# Residue replacements in a minibinder against an Activator of Hsp90 ATPase homologue

The target is the Activator of Hsp90 ATPase homologue 1/2-like C-terminal domain-containing protein from Actinomycetes.

Target sequence: MNSTETAVRAGDAAVRVPEILHSTLVRAAPSVVFELLSSGAAWDRWFTDGSTFDPAVGSHVHLVWKGWTDDGSDVTDEGEVVACEPGEKFAFTWGSPPSLVTFTTAPHVHGTWLQVVETGLPQSETGLRRFAECSTGWGEALTLVRCYAEYGIRLST

Starting binder sequence: SREEKLKRLLKKLRKEFKKALFAFIDGGSASVSLPGPSEIAALADRASKDGSEESAQDLSQALSQYMQDTIIDELRE

All structures and effects on binding described here come from computation, not from measurement.

## Design 1: K18L/A30E/I72M

K18L/A30E/I72M leaves predicted binding about level with the starting binder, which remains the reference. Binder L18 trades the lysine's salt bridge to target E133 for packing against target A132 and E133, changes that may offset each other. Binder M72 meets target R146, C147 and Y151 as isoleucine does, and loop position 30 has no lasting contact either way.

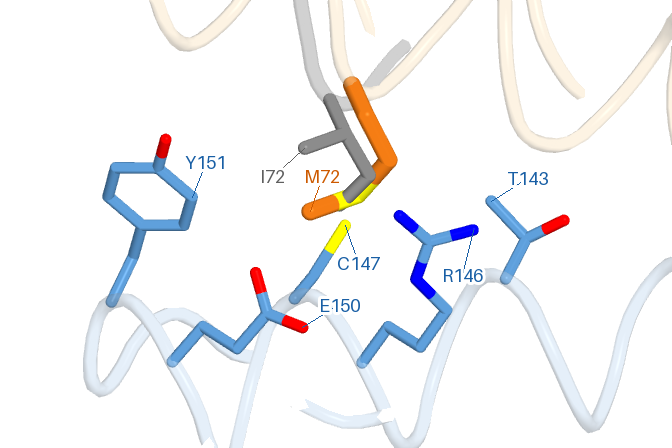
I72M beside target R146, C147 and Y151, with the old side chain in gray, the new one in orange and target residues in blue. These views use one predicted model apiece and draw its polar contacts as dashes; the text counts only contacts that most of the models share.

## Design 2: L10S/F17N/S64E

The predicted effect of L10S/F17N/S64E is neutral, so the reference stands. Binder S10 hydrogen bonds to target E140 in place of leucine packing, while N17 gives up most of the phenylalanine's contact with target S135 and T136. Binder E64 reaches target T136, G139 and the backbone of E140, possibly compensating for the lost nonpolar surface.

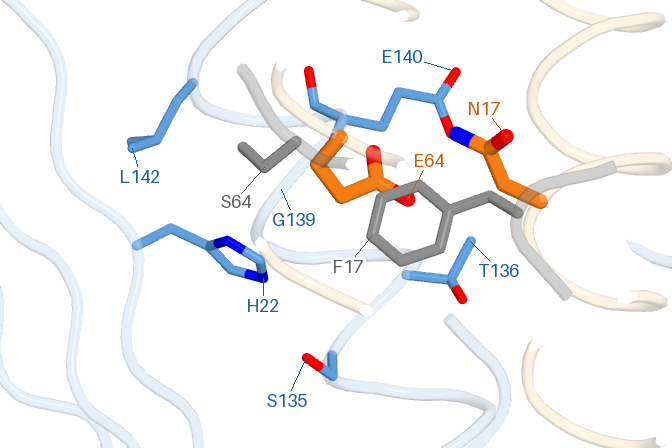
S64E and F17N with target H22, S135, T136, G139 and E140.

## Design 3: S38P/A56F/Q65R

S38P/A56F/Q65R is predicted to improve binding, and this design becomes the reference. Where binder A56 touches only target F131, the phenylalanine ring also reaches V8, P18 and L128, a nonpolar cluster suited to a large hydrophobic group. Binder R65 turns a marginal contact into hydrogen bonds with target T24 and the S23 backbone, despite lying near the like-charged R146. Position 38 makes no stable target contact before or after. The added packing and hydrogen bonds are both plausible causes, but their contributions cannot be separated.

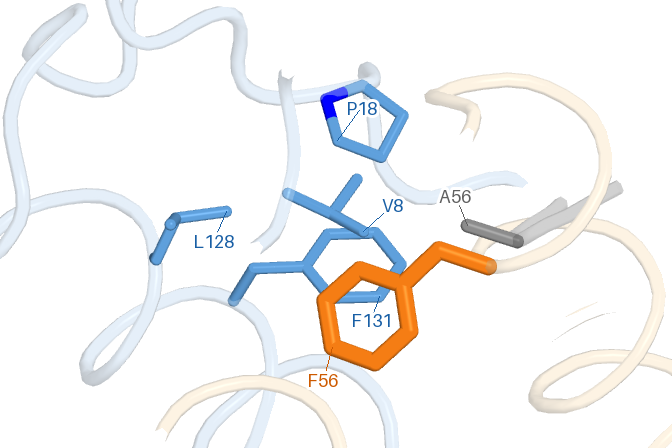
A56F among target V8, P18, L128 and F131.

## Design 4: L10Y/L21N/Q68S

With L10Y/L21N/Q68S, predicted affinity holds steady, and the replacements are not kept. Binder Y10 shifts its packing from target E140 toward L155 and S156 while retaining L144. Binder N21 adds hydrogen bonds to target S135, T136 and the A132 backbone. The shorter S68 still bonds to target R146 but loses T24 and T143, so gains and losses may cancel.

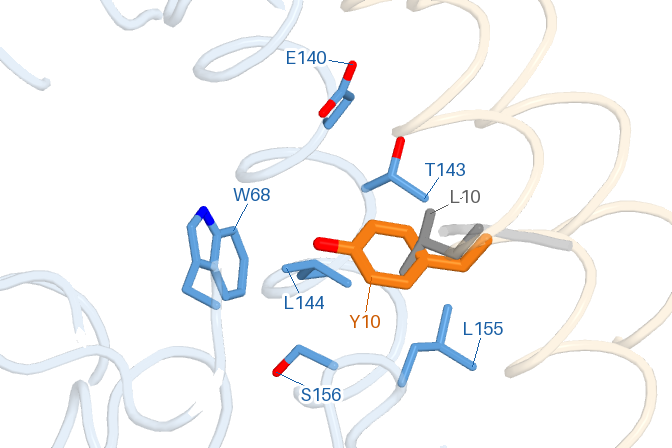
L10Y with target E140, L144, L155 and S156.

## Design 5: F22L/S48G/G51N

F22L/S48G/G51N is about as likely to bind as the reference, by the model, and is set aside. Binder L22 keeps target A132 but lacks the ring's reach to R129 and E133. The backbone hydrogen bonds from positions 48 and 51 to target R9 and V8, respectively, both survive. Binder N51 adds packing and hydrogen bonds along target residues A7 to R9 without a net benefit.

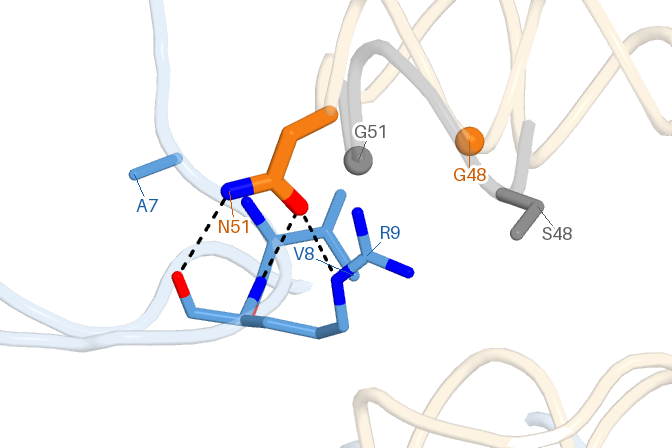
G51N and S48G alongside target A7, V8 and R9.

## Design 6: F56L/R65N/L75M

F56L/R65N/L75M makes little difference to predicted binding and is not adopted. Binder L56 holds target P18 and F131 but releases V8 and L128, and N65 loses the arginine's hydrogen bonds. Binder M75 extends beyond target C147 and Y151 to I153 and L155. This wider hydrophobic contact may make up for the two smaller side chains.

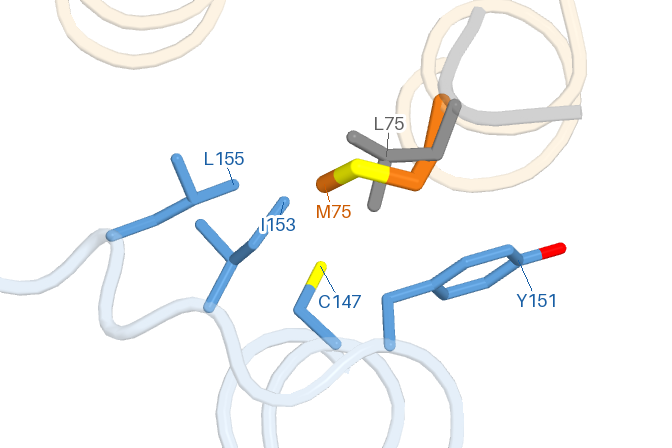
L75M with target C147, Y151, I153 and L155.

## Design 7: F22L/D26A/I72M

F22L/D26A/I72M is a comparable predicted binder, leaving the reference in place. Binder L22 again touches only target A132, while M72 retains target R146 and Y151 but not C147. Position 26 has no persistent contact in either structure. The packing given up here appears dispensable.

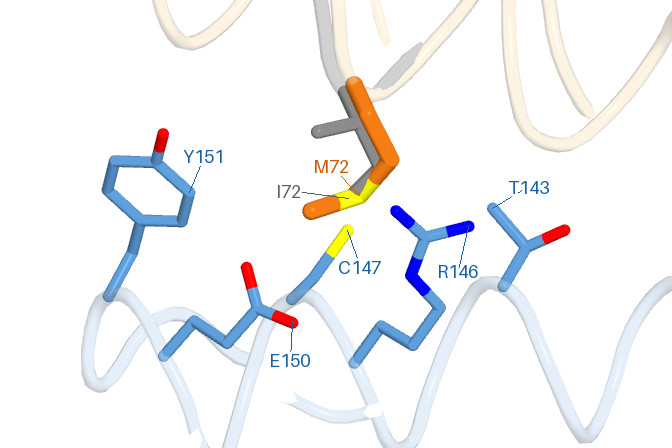
I72M near target R146, C147, E150 and Y151.

## Design 8: L6F/F24V/E53A

Predicted affinity is essentially unchanged by L6F/F24V/E53A, and none is carried forward. Leucine and phenylalanine at binder position 6 both rest on target L155, and V24 loses only a glancing contact with target R9. Binder A53 lies against target R16 and P18 instead of V17 and P18, suggesting that an acidic side chain is not essential there.

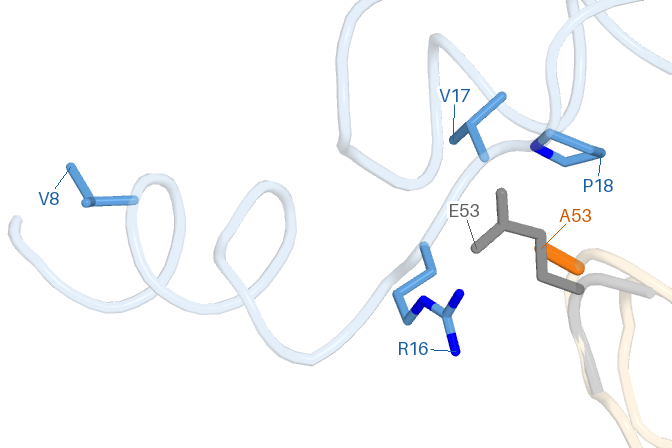
E53A next to target R16, V17 and P18.

## Design 9: F17L/K49I/G51L

F17L/K49I/G51L is predicted to impair binding and is discarded. Binder L51 touches target E5 and R9, but the glycine's main-chain hydrogen bond with target V8 disappears. Position 17 still only grazes target T136, and position 49 stays without a stable contact. The loop replacement is the likeliest cause, perhaps because leucine disfavors a backbone shape that glycine and asparagine adopt readily.

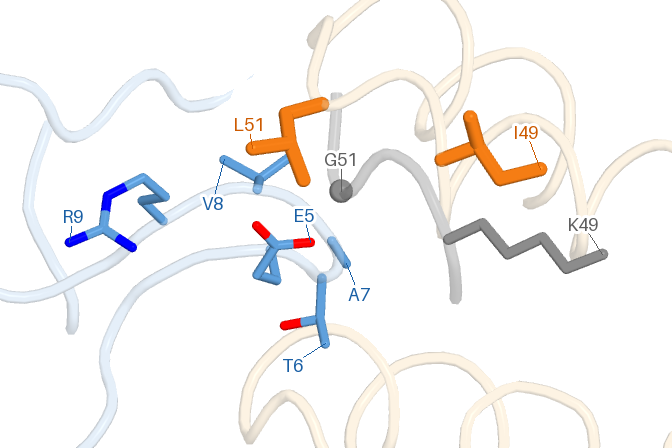
G51L and K49I beside target residues E5 to R9.

## Design 10: K18Q/A47G/G51D

Predicted affinity falls with K18Q/A47G/G51D, so the reference is retained. Binder Q18 keeps target T136 but loses the packing and salt bridge with E133, and D51 loses the backbone bond to target V8. Position 47 has no lasting contact, although glycine could loosen its helix. Any of these may contribute, but the missing bond to target V8 is shared with design 9.

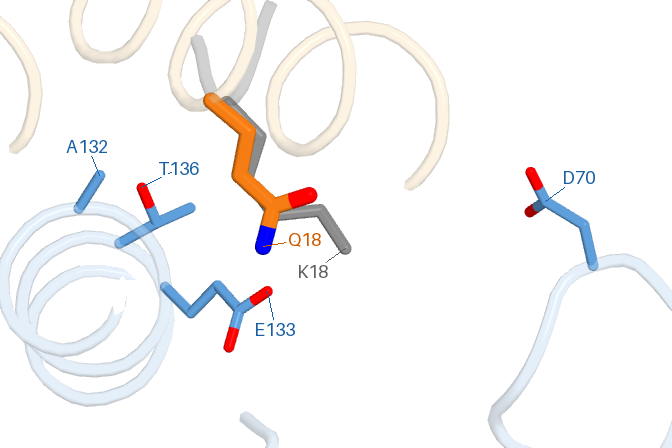
K18Q with target D70, A132, E133 and T136.

## Design 11: K7M/S60G/Q61L

K7M/S60G/Q61L has no clear predicted effect and is not retained. Binder M7 adds target S156 to the existing L155 contact. Without a side chain, G60 gives up packing on target F131 and a hydrogen bond to S135. Binder L61 exchanges a bond to the target L21 backbone for contact with H22. The new packing may balance the lost polar interactions.

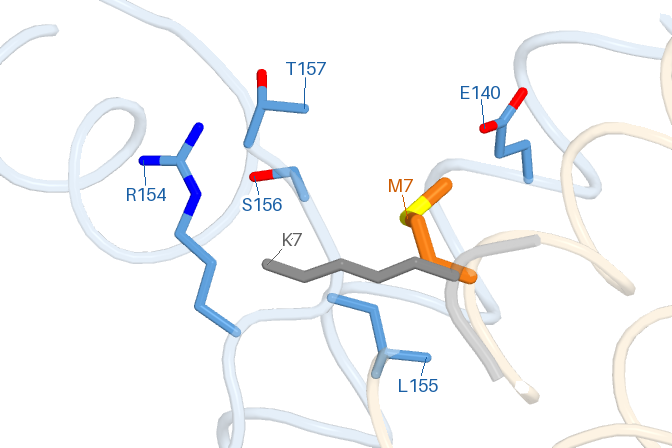
K7M near target R154, L155, S156 and T157.

## Design 12: F17M/S29L/I72M

F17M/S29L/I72M is a better predicted binder and takes over as the reference. Flexible binder M17 settles against target T136, which the phenylalanine only brushes, and binder R14 also gains contact with that threonine. Loop position 29 makes no stable contact before or after, and M72 keeps target R146 and Y151 while losing C147. Because I72M also appears in neutral designs 1 and 7, the other replacements or the combination seem more likely to be responsible. The contacts explain the gain only in part.

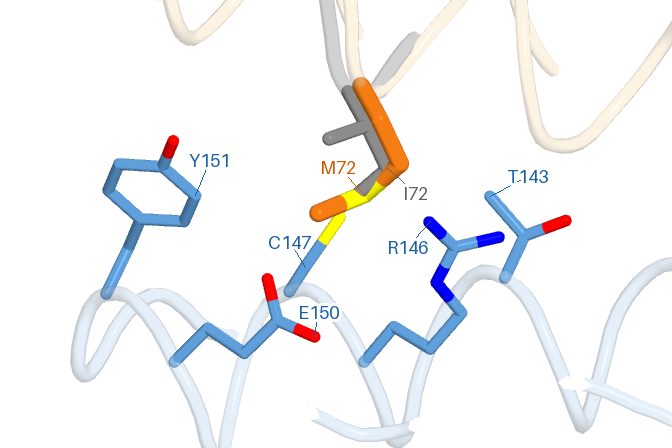
I72M with target T143, R146, C147 and Y151.

## Design 13: K18L/F22L/L75V

K18L/F22L/L75V roughly matches the new reference in predicted affinity and is not kept. Binder L18 again substitutes packing for the salt bridge to target E133. The smaller L22 retains only target A132, and V75 only target Y151. Binder R76 gains a salt bridge to target E150 and a hydrogen bond to Y151, which may offset these losses.

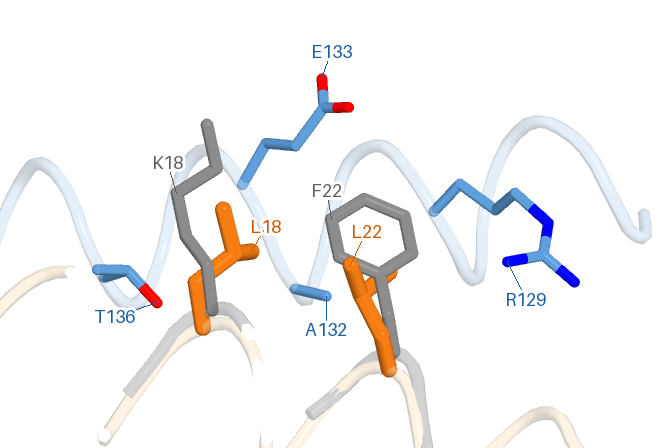
K18L and F22L with target R129, A132, E133 and T136.

## Design 14: S52P/A62L/L75V

The predicted effect of S52P/A62L/L75V is negative, and the reference stands. Binder V75 loses target C147, but that loss is tolerated in design 13. Binder P52 gives up only a faint contact with target T6, and neither residue at position 62 engages the target steadily. The contacts therefore do not explain the result. Proline may constrain the loop beside binder G51, or L62 may crowd the binder's own fold.

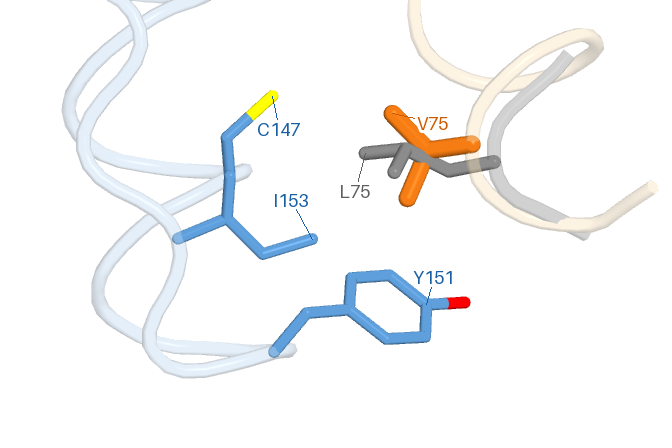
L75V beside target C147, Y151 and I153.

## Design 15: L6A/R14M/K15F

L6A/R14M/K15F leaves predicted binding much as it is and is set aside. Binder M14 lies against target T136 and E140, but lacks the arginine's salt bridge to E140 and its contacts with W68. Binder A6 still reaches target L155, while F15 loses a marginal contact with target D70. A positive charge at position 14 appears optional in this combination.

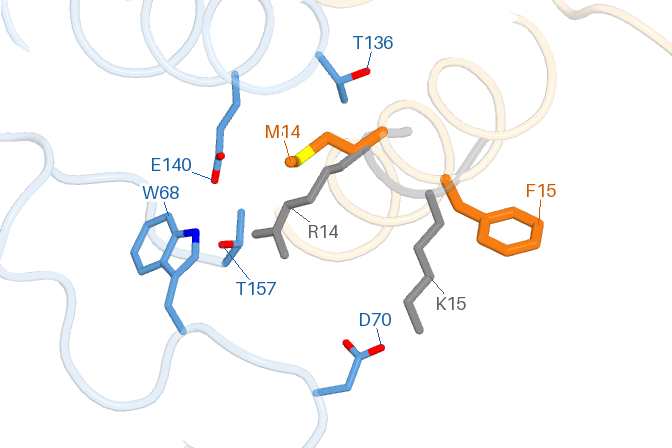
R14M and K15F with target W68, D70, T136 and E140.

## Design 16: K15R/K18S/S60G

By the model, K15R/K18S/S60G is about as likely to bind as the reference, which stays unchanged. Binder R15 forms a salt bridge with target D70 as S18 forfeits the one with target E133, so one ion pair may stand in for the other. Binder G60 again sheds the interactions with target F131 and S135 at no evident net cost.

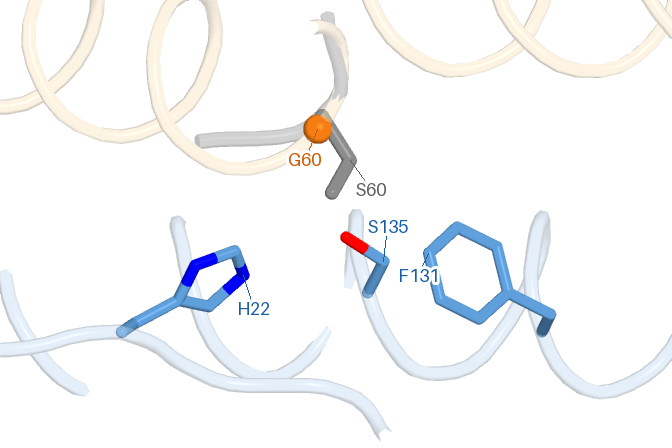
S60G near target H22, F131 and S135.

## Design 17: R14E/F56I/M67Y

R14E/F56I/M67Y is a poorer predicted binder and is dropped. Binder E14 loses target W68 and the salt bridge to E140, keeping only T136. Binder I56 no longer reaches target L128, while Y67 rests on target E140 as methionine does. Methionine at 14 and leucine at 56 lose similar contacts in neutral designs, so repulsion between E14 and target E140 is a plausible additional cost. Isoleucine's branched shape may also matter, since nearby binder Q57, S60 and Q61 all lose contacts.

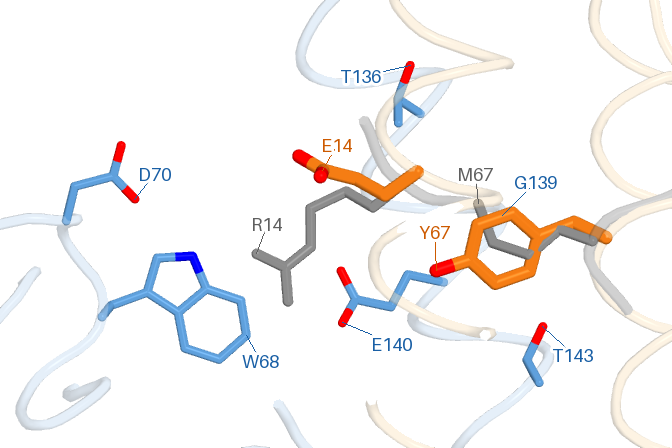
R14E and M67Y with target W68, D70, T136 and E140.

## Design 18: E3M/R14N/R65H

With E3M/R14N/R65H, predicted affinity stays about the same, and the replacements are not adopted. Binder N14 loses target W68 but replaces the salt bridge to E140 with a hydrogen bond, again suggesting that an uncharged residue is acceptable. Binder M3 gains packing against target I153 and L155, and H65 bonds to the target S23 backbone, possibly in compensation.

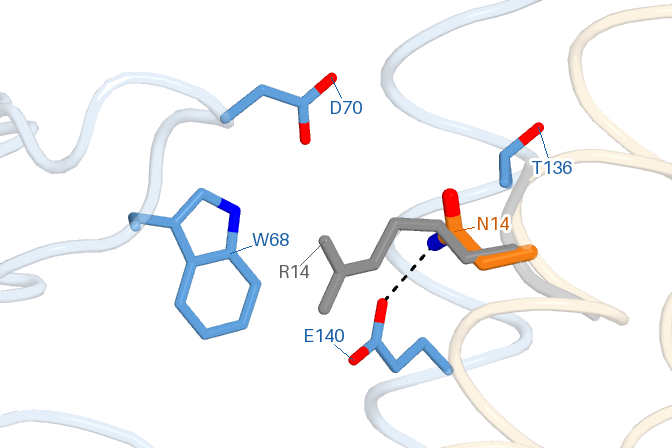
R14N among target W68, D70, T136 and E140.

## The best design and what the predictions favor

Design 12 is the best predicted binder overall. It adds F17M/S29L/S38P/A56F/Q65R/I72M to the starting sequence, and its interface is modelled with confidence.

Final binder sequence: SREEKLKRLLKKLRKEMKKALFAFIDGGLASVSLPGPPEIAALADRASKDGSEESFQDLSQALSRYMQDTIMDELRE

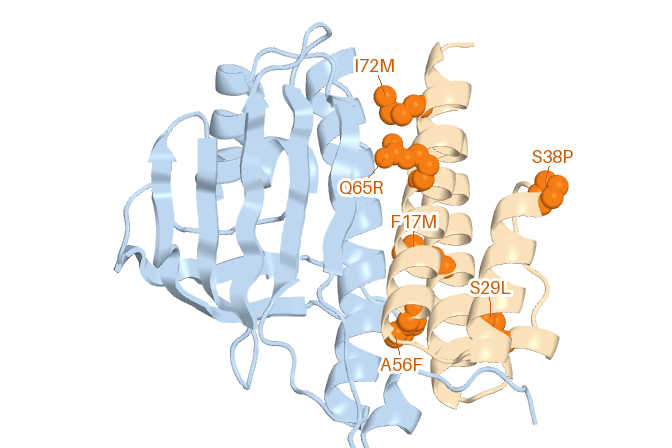
The whole final complex, with the target in pale blue, the binder in pale orange and side chains that differ from the start as orange spheres.

The binder's first and third helices carry the interface. Because replacements always come in groups, the preferences at single positions are inferences. The predictions favor a large hydrophobic residue at binder position 56, where phenylalanine spans target P18, L128 and F131. They also favor the combination that places M17 against target T136 and M72 against target R146 and Y151. Nonpolar binder L21, F22 and I25 cover the target helix from L128 to E133, while binder L10, M67, I71 and L75 follow it from E140 to Y151. Several of these positions accept smaller or polar residues, often alongside new contacts elsewhere.

Polar interactions complement this packing. Binder R14 and K18 pair with target E140 and E133, binder Q68 hydrogen bonds to target T24 and R146, and binder S60 bonds to target S135. Each can be replaced in at least one combination without a predicted loss. The retained L29, P38 and R65 make little or no target contact in the final complex, so their value is uncertain.

The predictions favor a positive or uncharged residue at binder position 14, and glycine or asparagine at position 51 to preserve the backbone bond to target V8. They argue for avoiding the combinations that put glutamate at 14 with isoleucine at 56, leucine or aspartate at 51, or proline at 52 with leucine at 62.